# Nanobody mutations against a Bacillaceae PD(D/E)XK endonuclease domain-containing protein

Target sequence: MNRYNQFDAVKKVCEILKDCGFEVARVSNPNAESDITITFNDKKANVLVRHLEKDHAYKNSPRTYKIYKVEAFDTYEERNNGLKSIDFVIGYNFNDDCFACIPINEYKDKRSTVIHEKEDTRHEYYNSFIALEEFI

Starting nanobody, numbered sequentially along the chain: EVQLVESGGGLVQTGDSLRLSCAASGSTDSISITAWFRQAPGKQRELVARVFSTGKTSYADFAKVRFTISRDTAKQTVYLQMSSLRPEDTAVYYCAVFSRRGSYWGQGTQVTVSS

Modelled complex:
Amino acid sequence: MNRYNQFDAVKKVCEILKDCGFEVARVSNPNAESDITITFNDKKANVLVRHLEKDHAYKNSPRTYKIYKVEAFDTYEERNNGLKSIDFVIGYNFNDDCFACIPINEYKDKRSTVIHEKEDTRHEYYNSFIALEEFI
Amino acid sequence: EVQLVESGGGLVQTGDSLRLSCAASGSTDSISITAWFRQAPGKQRELVARVFSTGKTSYADFAKVRFTISRDTAKQTVYLQMSSLRPEDTAVYYCAVFSRRGSYWGQGTQVTVSS
Repeated sequence: MNRYNQFDAVKKVCEILKDCGFEVARVSNPNAESDITITFNDKKANVLVRHLEKDHAYKNSPRTYKIYKVEAFDTYEERNNGLKSIDFVIGYNFNDDCFACIPINEYKDKRSTVIHEKEDTRHEYYNSFIALEEFI
Repeated sequence: EVQLVESGGGLVQTGDSLRLSCAASGSTDSISITAWFRQAPGKQRELVARVFSTGKTSYADFAKVRFTISRDTAKQTVYLQMSSLRPEDTAVYYCAVFSRRGSYWGQGTQVTVSS
């Protein structure tokens, strides 16, 4: 169960983006598939906002780092539509106050993506707008 | 927790060059973007240039040709090289850093370009 609604997550992600110097607007069109647009020098990125969900710890886990996932799409059809119209998925976790900014191409053959706090190959999008910075 | 010190401003003539410096100290490891802004009298503050954490740079249209932003990570310093200065470049130039922890601004350095 989500203790914060979708509106709160979108609002928080907008605040983070604005604090980091991006120009953002919420999408109010009910037919649009994105939650946010980011604009820079006439380039536009369409963004879905989701929860960054912490994975359950292994029952006796010695790991000192956190693992998250972002379930971007509920169905295969939603993913296929998202691949056509979305540039990034941003997941936010209110409990840990952290995010991931994930290029849509990471979803071309899956509906969710795993993100690590640890600096390994799954860390690239953790608490970083590097992919967005390269796009715009 | 980030402190910024701008330097390099001054009075120059049309056509001159100046290099502005922005030295950062404190908790600089979470900085996403470092940028230069300027504010001329009676005008709103406007972006001049920024450098992303990746090293990628971007410029306002008016700055693309005449200004260059660069970063010296060893000195934690960001520069704005301004060339072919014009009277309309007269402004207070501000260094700013942006992070998820907030934004931090220097006090500004005056650049005045006489004809």

All structures and binding outcomes here are computed predictions, not measurements.

## Phe98 to Glu

The first candidate replaces the binder's aromatic Phe98, in CDR3, with an acid. The starting design has no reliable placement on the target, so Phe98 has no known partners. Due to this mutation, the predicted interaction is undermined. The candidate also lacks a reliable placement, so contacts cannot explain the decline.

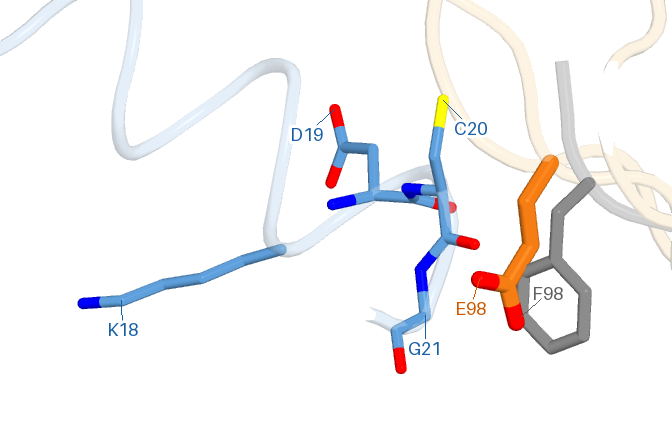
Phe98 to Glu with target Lys18, Asp19, Cys20 and Gly21, showing the old side chain in gray, the new in orange and the target in blue. Each close-up shows one of several predicted models, with close polar atoms joined by dashes; the description keeps to bonds found in a majority of the models.

## Arg101 to Val

This mutation removes a positive charge from CDR3, again without known contacts. Predicted binding with Val101 holds at about the same level. The binder still has no settled position, and the mutation is not kept.

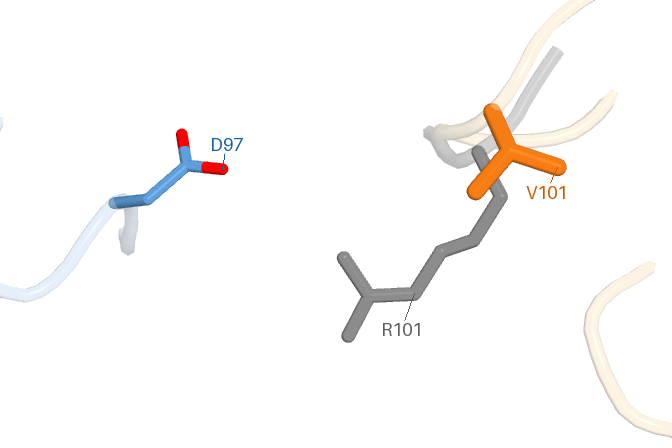
Arg101 to Val with target Asp97.

## Lys56 to Phe

In CDR2, an aromatic ring replaces Lys56, whose partners are likewise undefined. What this produces is weaker predicted binding. No dependable complex emerges to suggest why, and the starting sequence remains the best design so far.

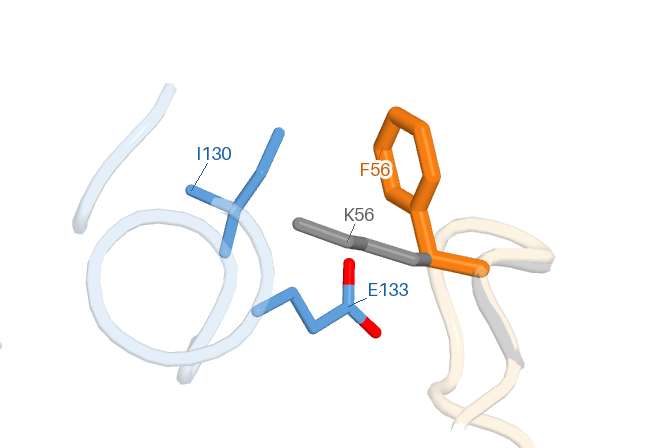
Lys56 to Phe with target Ile130 and Glu133, the old binder overlaid on the new pose.

## Ile33 to Gln, Ser58 to Leu and Ser99 to Asn

These mutations fall in CDR1, CDR2 and CDR3 respectively, at positions with no established contacts. According to the prediction, they make the binder far better at holding the target, and all three are carried forward.

The complex is now well defined. Gln33 hydrogen-bonds to the backbone of target Cys20 and Gly21, where a helix gives way to a loop, and rests against Gly21. Leu58 lies against target Phe40 and Ile136, while Asn99 only grazes Asp19 and Cys20. An amide suited to exposed backbone and a leucine suited to a hydrophobic patch plausibly anchor the binder, though no mutation is tested alone.

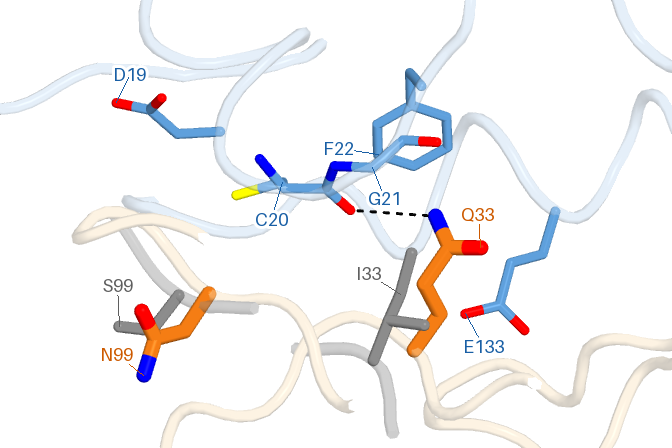
Ile33 to Gln and Ser99 to Asn with target Asp19, Cys20, Gly21, Phe22 and Glu133.

## Ser53 to Met, Leu58 to Ile and Arg100 to Glu

The binder's Ser53 hydrogen-bonds to target Glu133 through side chain and backbone, and Leu58 covers Phe40 and Ile136. In CDR3, Arg100 forms a salt bridge and a hydrogen bond with target Asp97 and its backbone respectively, touches Ile16, and sits near the like-charged Lys12.

The predicted verdict on these mutations is greatly reduced binding, and they are discarded. The defined binding mode disappears. Glu100 would face Asp97 with a repelling charge and Met53 lacks serine's hydroxyl, so either could contribute, as could the reshaped side chain at 58.

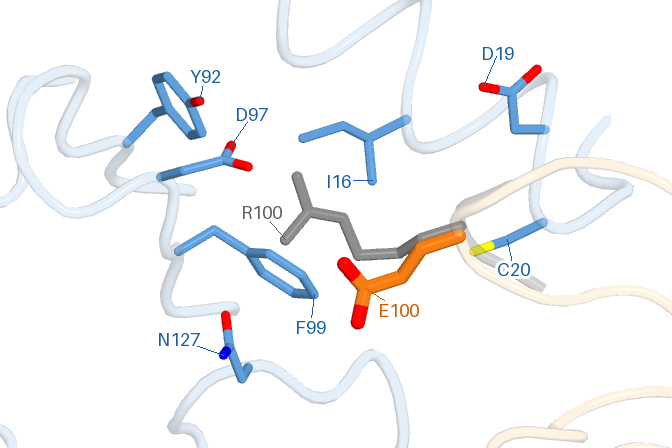
Arg100 to Glu, overlaid on the earlier pose, with target Ile16, Asp19, Cys20, Tyr92, Asp97, Phe99 and Asn127.

## Lys56 to Tyr, Thr57 to Phe and Arg100 to His

The binder's Lys56 rests on the target's C-terminal Ile136, Thr57 brushes it, and Arg100 pairs with Asp97. Due to these mutations, the modelled interaction is severely undermined, and none is kept. The binder has no reliable placement. Histidine, shorter and mostly neutral, probably cannot sustain the salt bridge, and the new rings may crowd CDR2.

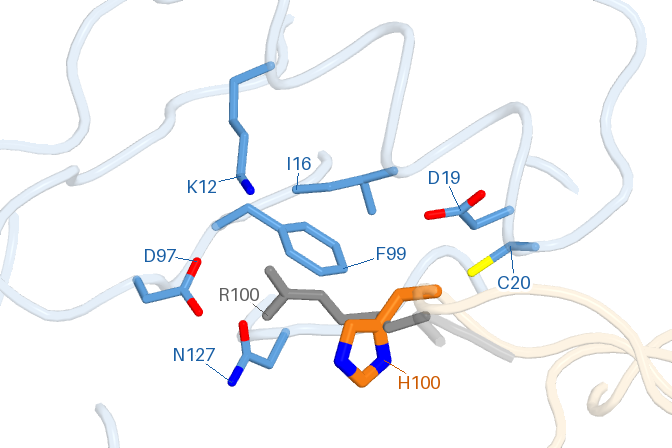
Arg100 to His, overlaid on the earlier pose, with target Lys12, Ile16, Asp19, Cys20, Asp97, Phe99 and Asn127.

## Phe52 to Leu, Leu58 to Val and Gly102 to Glu

In CDR2, Phe52 lies against target Phe22, Glu133 and Ile136, and Leu58 against Phe40 and Ile136. Gly102 of CDR3 skims target Asp19. Predicted binding with these mutations worsens sharply, and they are dropped. The model no longer settles on a complex. Smaller side chains may underfill the hydrophobic patch, while Glu102 would bring an acid near Asp19.

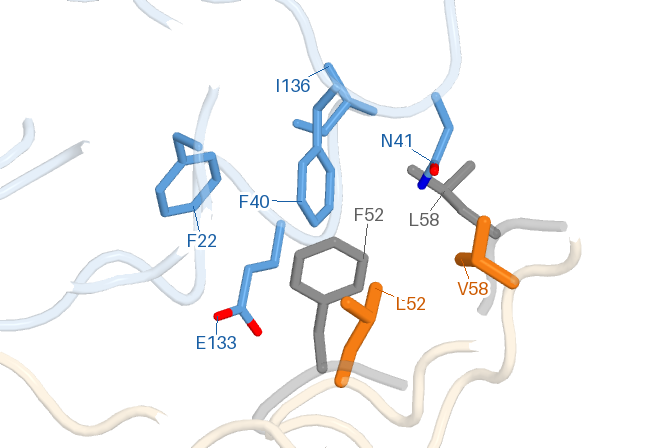
Phe52 to Leu and Leu58 to Val with target Phe22, Phe40, Asn41, Glu133 and Ile136.

## Gln33 to Ala, Phe52 to Lys and Phe98 to Pro

The binder's Gln33 bonds to the backbone of target Cys20 and Gly21, Phe98 covers the same residues, and Phe52 meets Phe22, Glu133 and Ile136. What these mutations produce is much weaker predicted binding, so the best design so far stands. The placement becomes uncertain. Likely contributors are the lost amide, a charge on a largely nonpolar patch and a proline constraining CDR3.

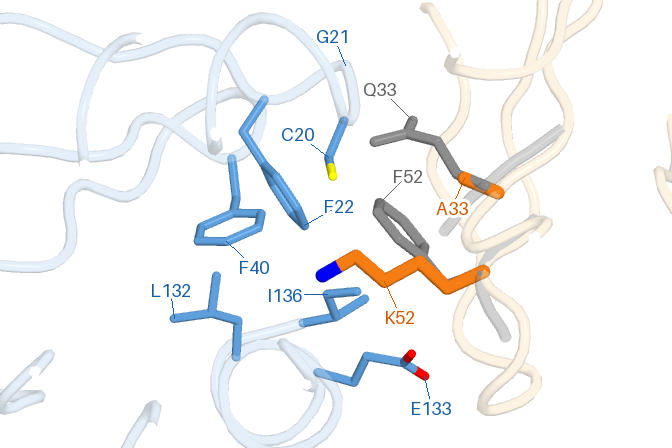
Phe52 to Lys and Gln33 to Ala, overlaid on the earlier pose, with target Cys20, Gly21, Phe22, Phe40, Leu132, Glu133 and Ile136.

## Thr57 to Met, Leu58 to Asn and Phe98 to His

The binder's Thr57 lightly touches target Ile136, Leu58 contacts Phe40 and Ile136, and Phe98 contacts Cys20 and Gly21. According to the prediction, these mutations make the binder far worse at holding the target, and they are not retained. No dependable complex remains. Polar residues at 58 and 98 may be poor substitutes for hydrophobic contact, although their effects cannot be separated from that of Met57.

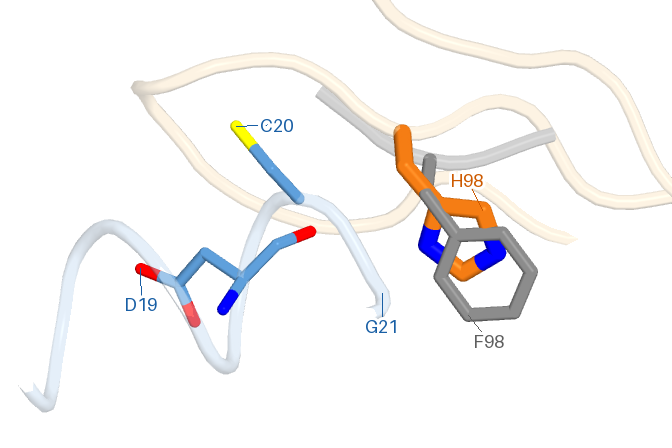
Phe98 to His with target Asp19, Cys20 and Gly21.

## Ser53 to Tyr

The binder's Ser53 hydrogen-bonds to Glu133, on a target helix, through side chain and backbone. The predicted verdict on tyrosine here is greatly reduced binding, and serine stays.

Tyr53 leans on target Ile130 but makes neither bond to Glu133. Elsewhere, the binder's Lys56 gains a hydrogen bond to the Ile136 backbone, and Arg100 moves away from target Lys12. These changes apparently fail to compensate for the lost bonding to Glu133.

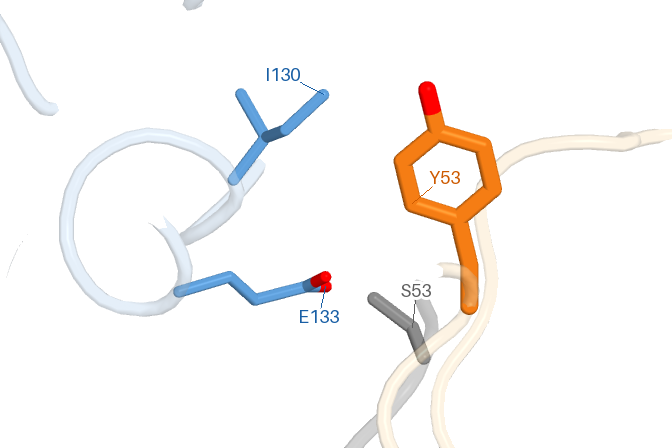
Ser53 to Tyr with target Ile130 and Glu133.

## Arg101 to Asn

The binder's Arg101 makes only glancing contact with target Asp19. Due to this mutation, the predicted interaction is reinforced, and the candidate becomes the best design so far. Asn101 touches Asp19 just as lightly, while neighboring Arg100 gains close contact with target Asp97. The benefit may be indirect, but the contacts do not clearly explain it.

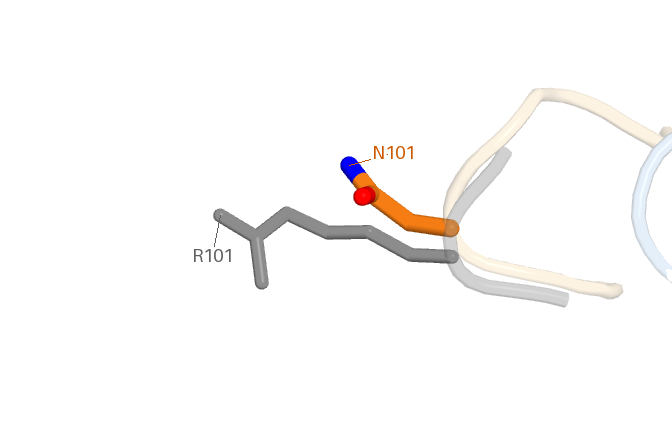
Arg101 to Asn, with no target residue close enough to draw.

## Lys56 to Tyr, Tyr59 to Glu and Arg100 to Lys

The binder's Lys56 now bonds to the backbone of target Glu133 and rests on Ile136. The backbone of Tyr59 bonds to target Asn41, and Arg100 engages Asp97 and Ile16. Predicted binding with these mutations worsens greatly, and they are discarded. The binder loses its defined position. Lys100 keeps the charge but lacks arginine's broad hydrogen-bonding group, which may matter, though the CDR2 mutations could equally be responsible.

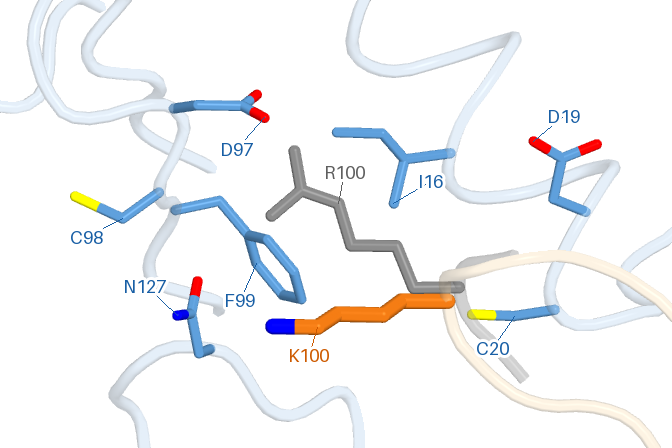
Arg100 to Lys, overlaid on the earlier pose, with target Ile16, Asp19, Cys20, Asp97, Cys98, Phe99 and Asn127.

## Ser32 to Thr, Arg50 to Lys and Thr57 to Asp

In CDR1, Ser32 touches target Cys20 and bonds to its backbone. In CDR2, Arg50 bonds to the Gly21 backbone and Thr57 grazes Ile136. What these mutations produce is much weaker predicted binding, and none is kept.

Thr32 and Lys50 preserve their predecessors' contacts, but Asp57 has no lasting partner. Lys56 loses its bond to target Glu133, and Arg100 its close packing against Asp97. An acid near the target's C-terminal carboxylate may be unfavorable, but the contacts only partly explain so large a decline.

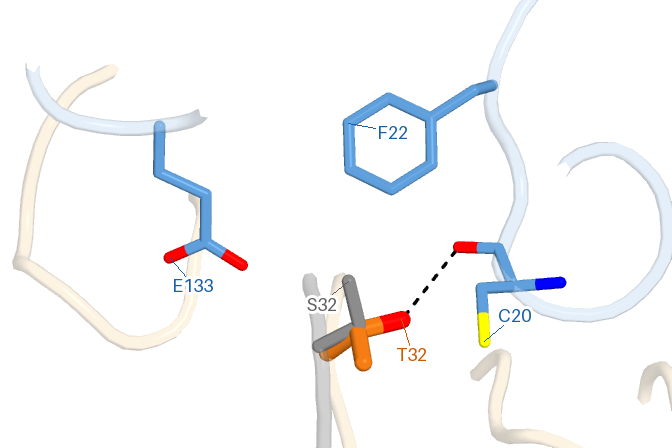
Ser32 to Thr with target Cys20, Phe22 and Glu133.

## Gln33 to Asp, Thr54 to Lys and Arg100 to Trp

The binder's Gln33 bonds to the target backbone at Cys20 and Gly21, and Arg100 pairs with Asp97. Thr54, in CDR2, sits against target Ile130 and Glu133, bonding to the latter through side chain and backbone. According to the prediction, these mutations make the binder far worse at holding the target, and they are dropped. No reliable complex forms. Aspartate cannot donate hydrogen bonds as glutamine does, lysine may fit poorly in threonine's place, and tryptophan cannot form a salt bridge.

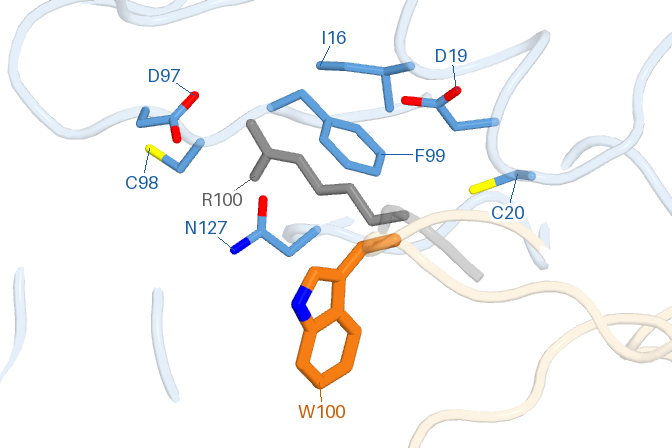
Arg100 to Trp, overlaid on the earlier pose, with target Ile16, Asp19, Cys20, Asp97, Cys98, Phe99 and Asn127.

## Asp29 to Ser, Ser32 to Gln and Ser53 to Tyr

The binder's Asp29, in CDR1, has no persistent target contact. Ser32 touches and bonds to target Cys20, and Ser53 bonds to Glu133. The predicted verdict on these mutations is improved binding, and all three are kept.

Ser29 stays free of steady contacts. Gln32 gives up the Cys20 bond but lies against target Cys20, Phe22 and Phe129 and hydrogen-bonds to Glu133. Tyr53 meets Ile130 and this time retains the backbone bond to Glu133, while Arg100 loses its close packing against Asp97. Tyrosine, unfavorable alone in an earlier design, may be tolerated because Glu133 stays well bonded, but no single mutation can be credited.

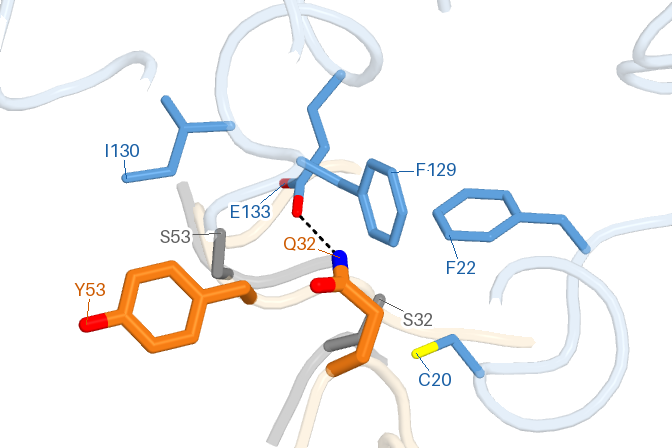
Ser32 to Gln and Ser53 to Tyr with target Cys20, Phe22, Phe129, Ile130 and Glu133.

## Resulting design

The best design overall carries Ser29, Gln32, Gln33, Tyr53, Leu58, Asn99 and Asn101. It has a confidently modelled interface and is predicted to bind far better than the start.

Final sequence: EVQLVESGGGLVQTGDSLRLSCAASGSTSSIQQTAWFRQAPGKQRELVARVFYTGKTLYADFAKVRFTISRDTAKQTVYLQMSSLRPEDTAVYYCAVFNRNGSYWGQGTQVTVSS

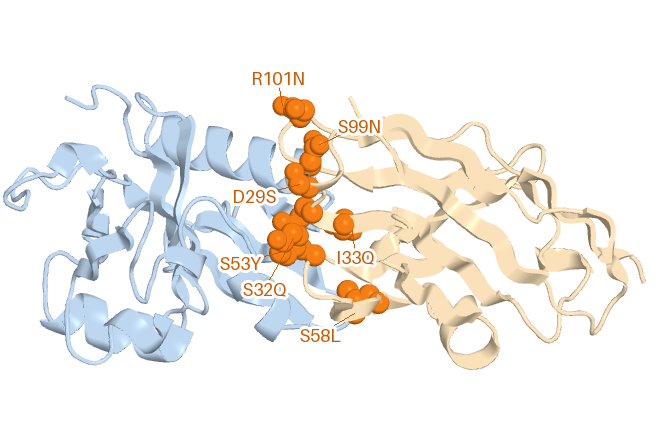
The final complex, with the target in pale blue, the binder in pale orange and side chains that differ from the start as orange spheres.

## What the target wants from a binder

The predictions favor hydrogen-bond donors for the target backbone at Cys20 and Gly21, supplied by the binder's Gln33 and Arg50, with Phe98 as nonpolar cover. They favor large hydrophobic side chains, Phe52 and Leu58, on the patch formed by target Phe22, Phe40 and Ile136. Target Glu133 is best served by several hydrogen bonds, here from Gln32, Thr54, Lys56 and the backbone at 53. Arginine at binder position 100 suits target Asp97, whereas neighboring 101 does better with asparagine.

The predictions disfavor adding bulk at binder position 53 at the cost of bonding to Glu133. They also argue against smaller or polar residues at 52, 58 and 98, aromatics at 56, and replacing Gln33 or Arg100. Most of these warnings come from combined mutations, so they are less certain for any one position.